The target is a bacterial nicotinamide-nucleotide amidase, possibly a single domain of it: MNHIVALSQQVGQQLLAAQQMMTSAESCTGGGVAFAITDTAGSSAWFDRAFVTYSNQAKQEMLGVRSQTLLEYGAVSEPVVVEMVHGALLHSQATIGVAISGIAGPSGATDDKPVGTVCFAWASNQGWQRVETVYFQGDRASVREQAIIHALQIISDHLSSTI

The starting binder is a nanobody (VHH) of 119 residues: QVKLEESGGGLVQAGRSLRLSCAASEHLDDLIFLGWFRQAPGKERESVAVIFGPLGYISYADSVKGRFTISRDNAKKTLYLQMNSLKPEDTAVYYCAALLYSSRLEISWGQGTQVTVSS

The two are predicted to dock like this:
Amino acid sequence: MNHIVALSQQVGQQLLAAQQMMTSAESCTGGGVAFAITDTAGSSAWFDRAFVTYSNQAKQEMLGVRSQTLLEYGAVSEPVVVEMVHGALLHSQATIGVAISGIAGPSGATDDKPVGTVCFAWASNQGWQRVETVYFQGDRASVREQAIIHALQIISDHLSSTI
Amino acid sequence: QVKLEESGGGLVQAGRSLRLSCAASEHLDDLIFLGWFRQAPGKERESVAVIFGPLGYISYADSVKGRFTISRDNAKKTLYLQMNSLKPEDTAVYYCAALLYSSRLEISWGQGTQVTVSS
């Protein structure tokens, strides 16, 4: 059992115990968070849906991300992932969510956003919000894997701190 | 940081109505979201009604759909919650919340207003 599978089982148990329902809004991870969290049987008890918003148009249409926010900050930015996570909560039955947008590589870097730049936002319907940018090392597969782990780890940490 | 001040709470009999107001210190334009949350005694705070995005999408908690209506008056910088057909389980402290880009992407909270629904 690899690290992601073990972490997903732990998060699933914590979500169930907390009576929370999870959603994800994914760009660079391509649905990898949803795939990981649903690996454990019975996951319909703690996972509602994912929004794989790989294009700017999908972010706008599926999650209500503003075109102005995408224009001003770019898709890989904290303002965009904040809009994505709140959009995911709005358009689902979930009570807690994570949004991810990043540059997994090998191309896509800009002057101020190197390959490995990944923006995250977490939020809940209880008023929790966390926003951060992480700079991961490694190739495309490694950046995506680390992003999936980080997304789930922060949910686990939050659920542990609120019992 | 936007300052938010709730008013309009009180003691009310079940089946009656209340209207909550939230006065904001800033214009409500360009908000990521604006909404009402509540916290009942011994429970976690929960979302009640939220206005989100440039098209003003509105979401309600299932427990209040059809009974509560969120609205805003941008000229008065005021958010409203019309609460009809109140039930004892609606008893809670109600908080106004706003998320601005200029607030370092942190949610601003009001002080809360108590709503108590007697049977």
């Amino acid at each position: 059992m690899n690290h992601i599978v073990a972490l997903s089982q732990q998060v699933g148990q914590q979500l169930l115990a907390a009576q929370q329902m999870m959603t994800s809004a994914e760009s660079c991870t391509g649905g990898g968070v949803a795939f990981a969290i649903t690996d454990t049987a019975g996951s319909s008890a703690w996972f509602d849906r994912a929004f794989v918003t790989y294009s700017n148009q999908a972010k706008q249409e599926m999650l209500g991300v503003r075109s102005q926010t995408l224009l001003e900050y770019g898709a890989v930015s904290e303002p965009v992932v904040v809009e994505m996570v709140h959009g995911a909560l709005l358009h689902s039955q979930a009570t807690i969510g994570v949004a991810i947008s990043g540059i997994a590589g090998p191309s896509g870097a800009t002057d101020d956003k190197p390959v490995g730049t990944v923006c995250f936002a977490w939020a809940s319907n209880q008023g929790w919000q966390r926003v951060e940018t992480v700079y991961f090392q490694g190739d495309r597969a490694s950046v995506r894997e680390q992003a999936i782990i980080h997304a789930l780890q922060i949910i686990s940490d939050h659920l542990s701190s609120t019992i | 940081q936007v300052k938010l001040e709730e008013s309009g709470g009180g003691l009310v009999q079940a089946g009656r109505s209340l209207r909550l107001s939230c006065a904001a210190s800033e214009h409500l334009d360009d908000l990521i979201f604006l909404g009402w949350f509540r916290q009942a005694p011994g429970k976690e705070r929960e979302s009640v009604a939220v206005i989100f995005g440039p098209l003003g999408y509105i979401s309600y908690a299932d427990s209040v759909k059809g009974r509560f209506t969120i609205s805003r008056d941008n000229a008065k910088k005021t958010l409203y919650l019309q609460m009809n057909s109140l039930k004892p389980e609606d008893t809670a402290v109600y908080y106004c919340a706003a998320l601005l880009y200029s607030s370092r992407l942190e949610i601003s909270w009001g002080q809360g207003t108590q709503v108590t629904v007697s049977s």

The site combines a helical surface of the target, including E78, P79, V82, E83, H86, L90 and H91, with a loop and strand running from N125 to V131. Target R66 lies to one side. The nanobody's three CDR loops cover the helical surface, while framework residues E44, R45, S47 and W109 join part of CDR3 along the loop and strand. Residues are numbered sequentially along each chain, without an antibody numbering scheme.

All structures and effects on binding described here are computed, not measured. Each trial applies one or more replacements to the working design, the best binder up to that point, and is compared with it.

## Trial 1: F52D

F52D appears detrimental to predicted binding. In CDR2, F52 rests against target H86, G87 and L90, a patch suited to a flat, nonpolar ring. With aspartate there, the binder cannot be placed confidently. A likely reason is that a short, charged side chain both gives up this packing and is costly to remove from water. F52 stays.

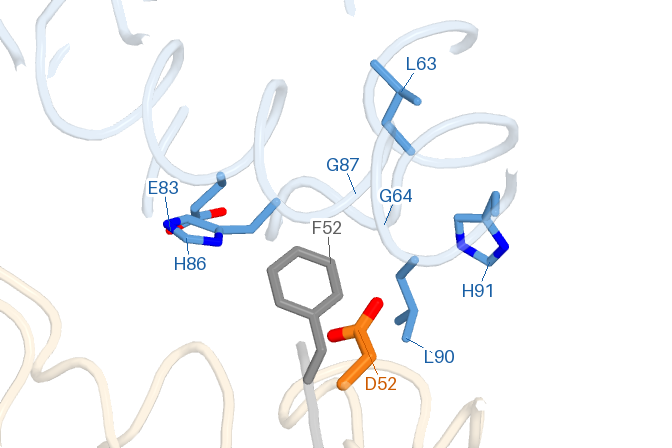
F52D beside target H86, G87, L90 and H91, with the old side chain in gray, the new one in orange and target residues in blue. The close-ups each come from a single predicted structure, whose polar contacts are dashed; some don't hold up in repeat predictions, and the text doesn't count them.

## Trial 2: I58L/L99I/Y101T

I58L/L99I/Y101T makes predicted binding weaker. Beforehand, I58 in CDR2 has no steady contact, L99 in CDR3 grazes target V82, H86 and Q129, and Y101 in CDR3 lies against target R66, T69 and E83. The variant has no reliable pose. Losing the large tyrosine ring is a plausible cause, but the three effects cannot be separated, and none of the replacements is kept.

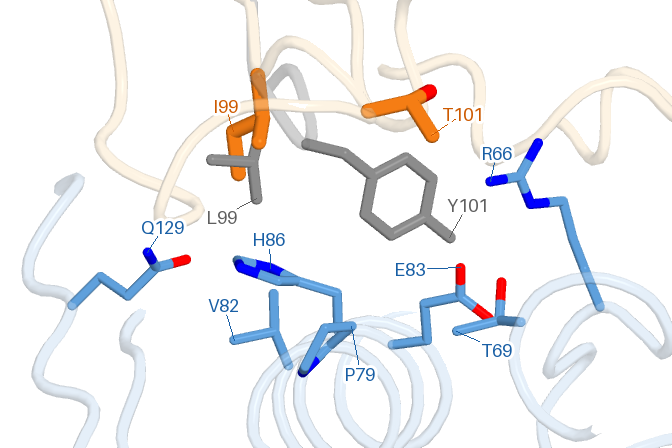
Y101T and L99I laid onto the earlier design's pose, with target R66, T69, V82, E83, H86 and Q129.

## Trial 3: F33D

Swap in F33D and the nanobody ends up a weaker binder in the prediction. F33 in CDR1 packs against target H86, and the aspartate variant finds no dependable placement. Although aspartate can pair with a protonated histidine, this histidine seems better served by an aromatic neighbor. The starting sequence remains the working design.

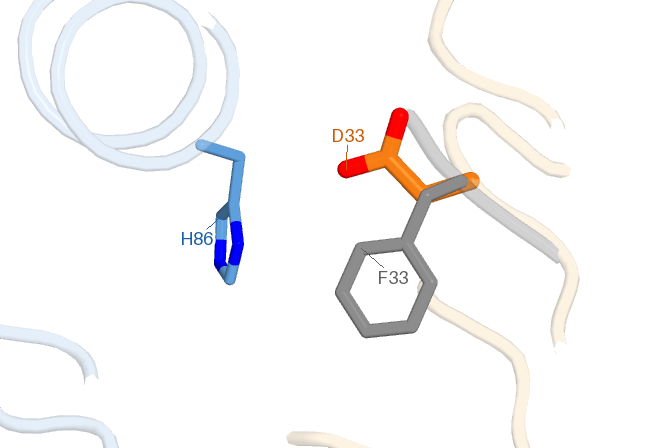
F33D laid onto the earlier design's pose, next to target H86.

## Trial 4: R104Y

For R104Y, the computed effect on binding is strongly favorable. R104 in CDR3 has no steady partner, whereas Y104 covers target E78, P79 and V82 and forms a backbone hydrogen bond to target Q129. It takes over that helical patch from binder L105. Elsewhere, binder I32 and L99 settle against target H86, and framework F37 meets target Q126.

A ring suits the nonpolar faces of proline and valine, but the gain could also come from removing an arginine that fits this loop poorly. R104Y enters the working design.

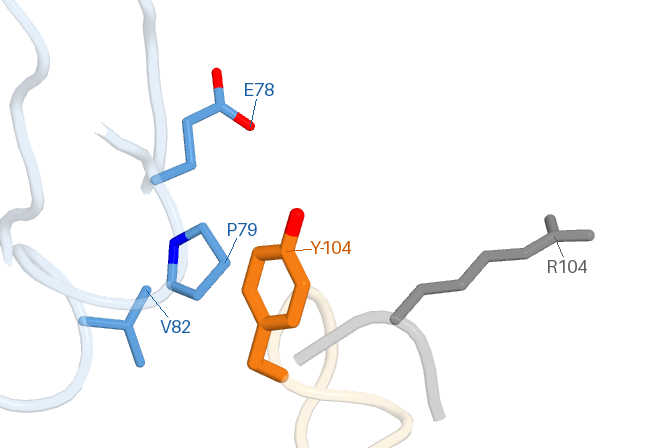
R104Y with target E78, P79 and V82, the old binder laid onto the new pose.

## Trial 5: Y101K

With Y101K, binding to the target drops sharply, according to the model. Y101 lies against target R66 and E83, while the lysine touches target T69 instead. The pose shifts, and framework S47 loses its packing against target N125. Lysine could in principle pair with the glutamate, but its flexible chain probably cannot replace the broad surface of a ring. Y101 stays.

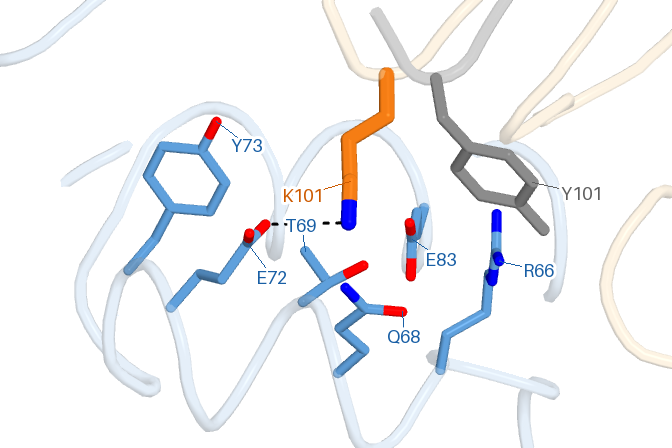
Y101K among target R66, T69, E72 and E83.

## Trial 6: Y101G

Y101G appears highly detrimental to modelled binding. Glycine only brushes target R66 and leaves target E83 without its tyrosine partner. Since removing the side chain is also very costly, lysine's charge is unlikely to be the whole explanation for the previous trial. The tyrosine itself seems to matter, and it is retained.

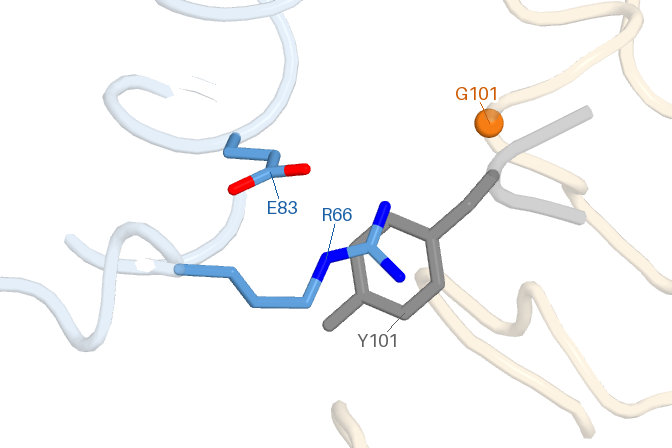
Y101G beside target R66 and E83.

## Trial 7: Y57R/I58T/I107W

Y57R/I58T/I107W makes predicted binding much weaker. In CDR2, position 57 trades packing against target L90 for a hydrogen bond to target H91, and position 58 still has no steady contact. In CDR3, I107 rests on target G127, whereas W107 hydrogen-bonds to that residue's backbone and reaches target H86.

Binder F52 gains contact with target G87, but binder I32 leaves target H86 and binder D30 loses a salt bridge to target R66. New hydrogen bonds thus need not improve an interface. This trial alone cannot assign the blame, and the set is discarded.

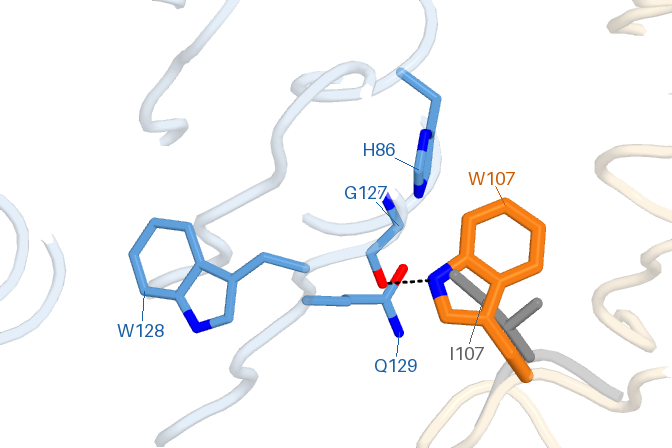
I107W with target H86, G127, W128 and Q129.

## Trial 8: F52M/S59I/Y101E

Swap in F52M/S59I/Y101E and the nanobody is expected to bind far more weakly. In the working design, F52 packs against target L90, its CDR2 neighbor S59 skims the same leucine, and Y101 meets target R66 and E83. No trustworthy pose emerges for the variant. Two rings vanish together, and the new glutamate may be repelled by target E83; either could contribute. The working design is unchanged.

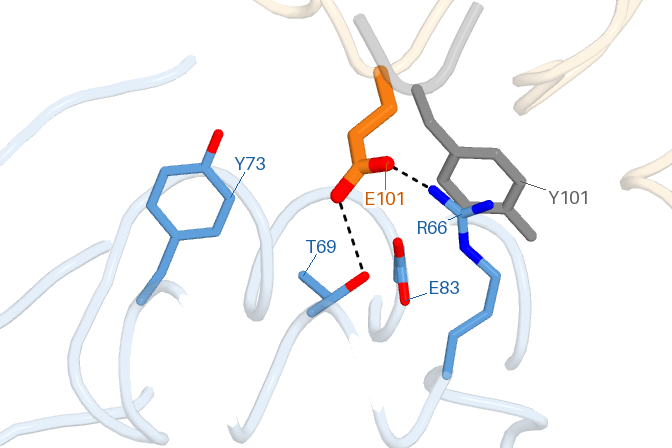
Y101E near target R66, T69, Y73 and E83.

## Trial 9: Y104G

For Y104G, the predicted effect on binding is roughly neutral. Glycine keeps none of the tyrosine's contacts, but binder L105 leaves target V131 and returns to target E78 and P79. Binder I107 moves from target G127 to Q129, and binder I32 loses target H86.

CDR3 apparently has another way to cover the helical patch. This suggests that much of the benefit of R104Y comes from removing arginine. With no clear gain from glycine, Y104 stays.

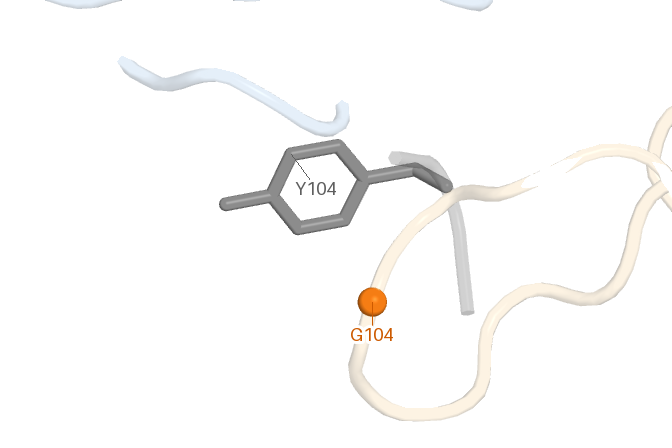
Y104G, the old binder laid onto the new pose, with no target residue close enough to be drawn.

## Trial 10: L99F

With L99F, modelled binding falls steeply. L99 sits against target H86, as do binder I32 and F33, and the phenylalanine variant cannot be positioned with confidence. Both side chains are hydrophobic, so the likely difficulty is shape: a larger, rigid ring may not fit this crowded spot. L99 is retained.

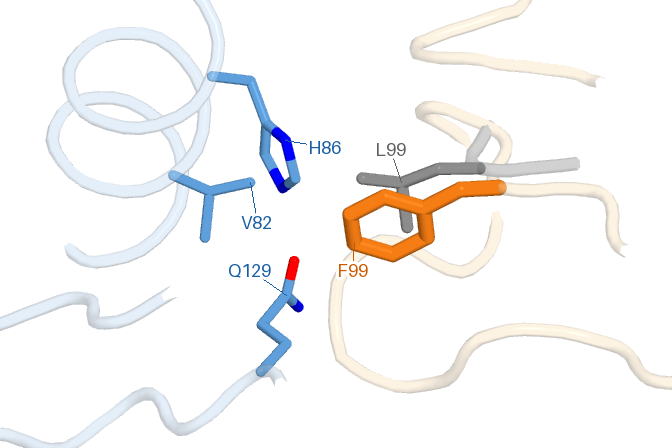
L99F beside target V82, H86 and Q129.

## Trial 11: L99Q/Y104T/I107V

L99Q/Y104T/I107V appears severely detrimental to predicted binding. The original CDR3 residues all touch the target: L99 at H86, Y104 at E78, P79, V82 and Q129, and I107 at G127. The variant's placement is too uncertain to describe new contacts. A polar glutamine and two smaller side chains may erode the loop's nonpolar packing, though their separate shares are unknown. None is carried forward.

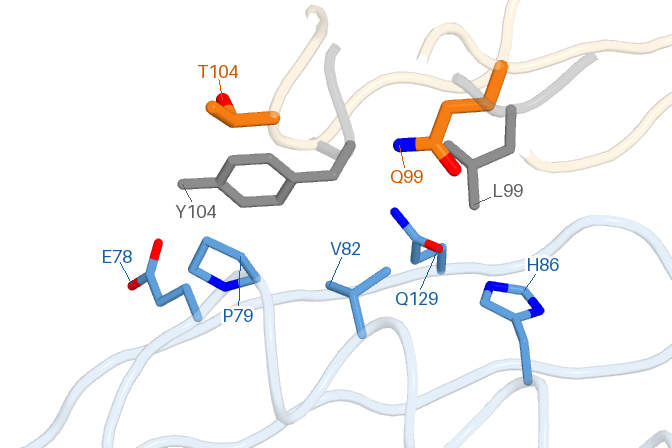
Y104T and L99Q laid onto the earlier design's pose, with target E78, P79, V82, H86 and Q129.

## Trial 12: Y57R

Y57R makes predicted binding stronger. Y57 touches target L90, while R57 lies along both L90 and H91. Arginine's long chain can pack against a surface while its charged tip stays in water, which may suit this position, although the added contact is not necessarily the cause. Y57R joins the working design. Its presence in trial 7 shows how a combination can hide a useful replacement.

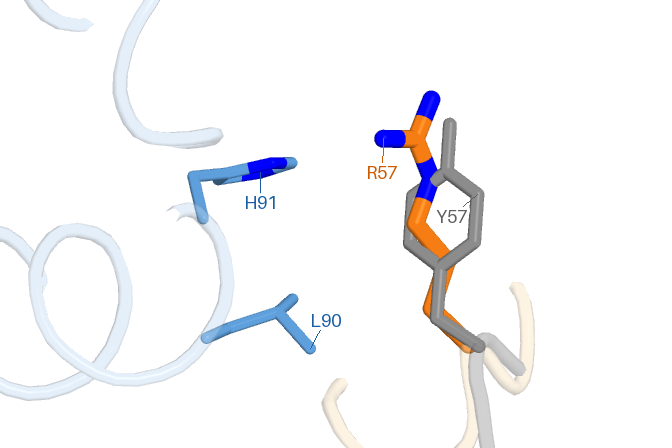
Y57R alongside target L90 and H91.

## Trial 13: I107W

Swap in I107W alone and the nanobody ends up a much weaker binder, as modelled. I107 fits against target G127, and with tryptophan no convincing pose is found. Glycine lets a partner approach the backbone closely, probably leaving too little room for an indole ring without rearrangement. I107W is therefore a likely contributor to the loss in trial 7, and I107 stays.

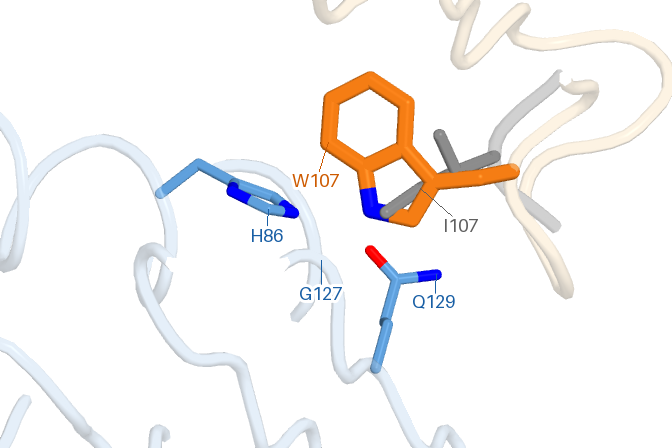
I107W near target H86, G127 and Q129.

## Trial 14: L105Y

For L105Y, the computed effect on binding is about neutral. This CDR3 position keeps its backbone hydrogen bond to target Q129, an interaction that needs no particular side chain. Its packing against target V131 disappears, as does that of binder R57 against target H91, so neither contact seems essential. The working design keeps L105.

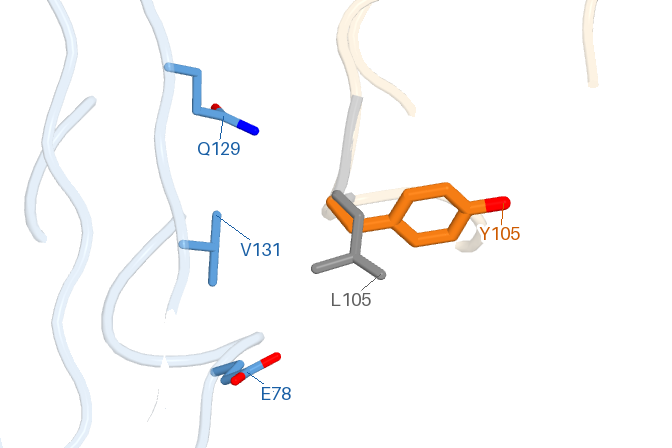
L105Y with target E78, Q129 and V131.

## Trial 15: F33V

With F33V, predicted binding drops greatly. Valine still touches target H86, just as phenylalanine does, so the contacts alone do not explain the loss. Together with F33D, the result suggests that position 33 needs the size or flat face of a ring, and that hydrophobicity is not enough. F33 stays.

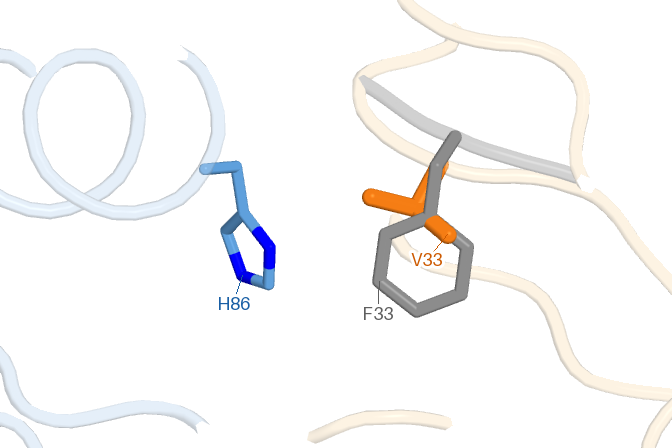
F33V next to target H86.

## Trial 16: S103R

S103R appears detrimental to computed binding. Neither serine nor arginine at this CDR3 position holds a steady contact with the target, so the interface offers no direct explanation. An effect on the shape of the loop is possible. S103 is retained.

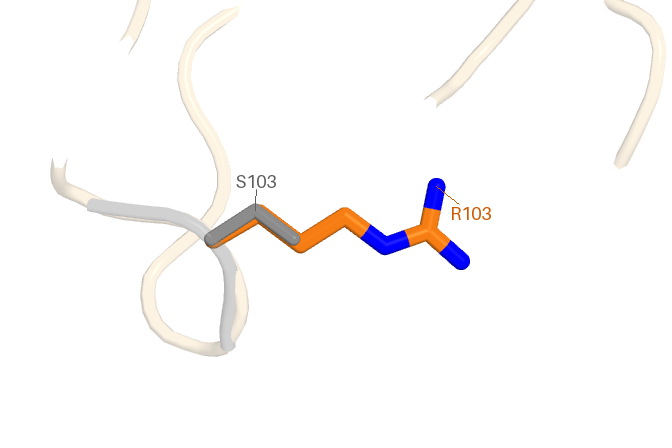
S103R, with no target residue near enough to be drawn.

## Trial 17: L31F/G56D/L105Y

L31F/G56D/L105Y makes predicted binding stronger. Positions 31 in CDR1 and 56 in CDR2 have no steady target contact before or after. Y105 keeps the backbone hydrogen bond to target Q129 and gives up target V131. Binder I107 gains packing against target Q129, while binder R57 loses target H91.

Because L105Y alone is about neutral, the gain presumably involves L31F, G56D or their combination with it, perhaps through loop shape. All three are carried forward.

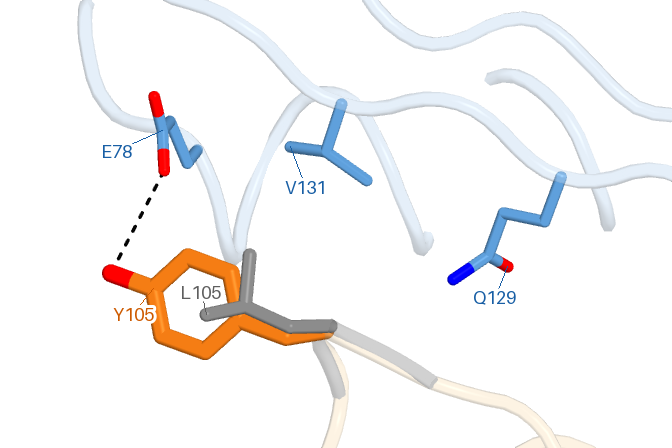
L105Y beside target E78, Q129 and V131.

## The final design

The best design carries L31F/G56D/Y57R/R104Y/L105Y and is predicted to bind far better than the start, with a confidently modelled interface.

Its sequence is: QVKLEESGGGLVQAGRSLRLSCAASEHLDDFIFLGWFRQAPGKERESVAVIFGPLDRISYADSVKGRFTISRDNAKKTLYLQMNSLKPEDTAVYYCAALLYSSYYEISWGQGTQVTVSS

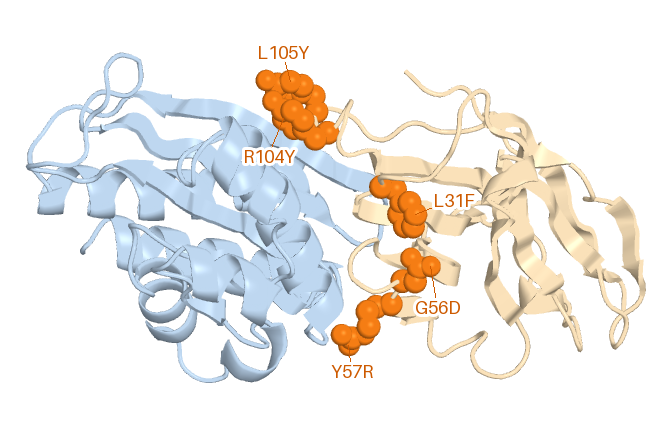
The whole final complex, with the target in pale blue, the binder in pale orange and the side chains that differ from the start as orange spheres.

## What this target wants from a binder

The predictions favor closely fitted nonpolar side chains around target H86, supplied by binder I32, F33 and L99. Position 33 does best with its aromatic ring, whereas position 99 prefers leucine to a ring. On either side, they favor phenylalanine at binder 52 against target L90 and tyrosine at binder 101 against target R66 and E83. At binder 57, also beside target L90, arginine is preferred to tyrosine.

Target E78 and P79 can be covered by either binder Y104 or L105, so this part of CDR3 has some freedom: position 104 accepts tyrosine or glycine, and position 105 leucine or tyrosine. Along target N125 to Q129, the modelled interface uses hydrogen bonds involving the backbone, made by binder R45, S47, Y104 and Y105, and packing by an aliphatic side chain at 107. Framework F37, E44 and W109 add further packing, though the framework's importance is untested.

The predictions argue against aspartate at binder 33 or 52, valine at 33, lysine or glycine at 101, bulky rings at 99 or 107, and arginine at 103 or 104. They favor preserving the packed center of the interface and seeking gains around its edges.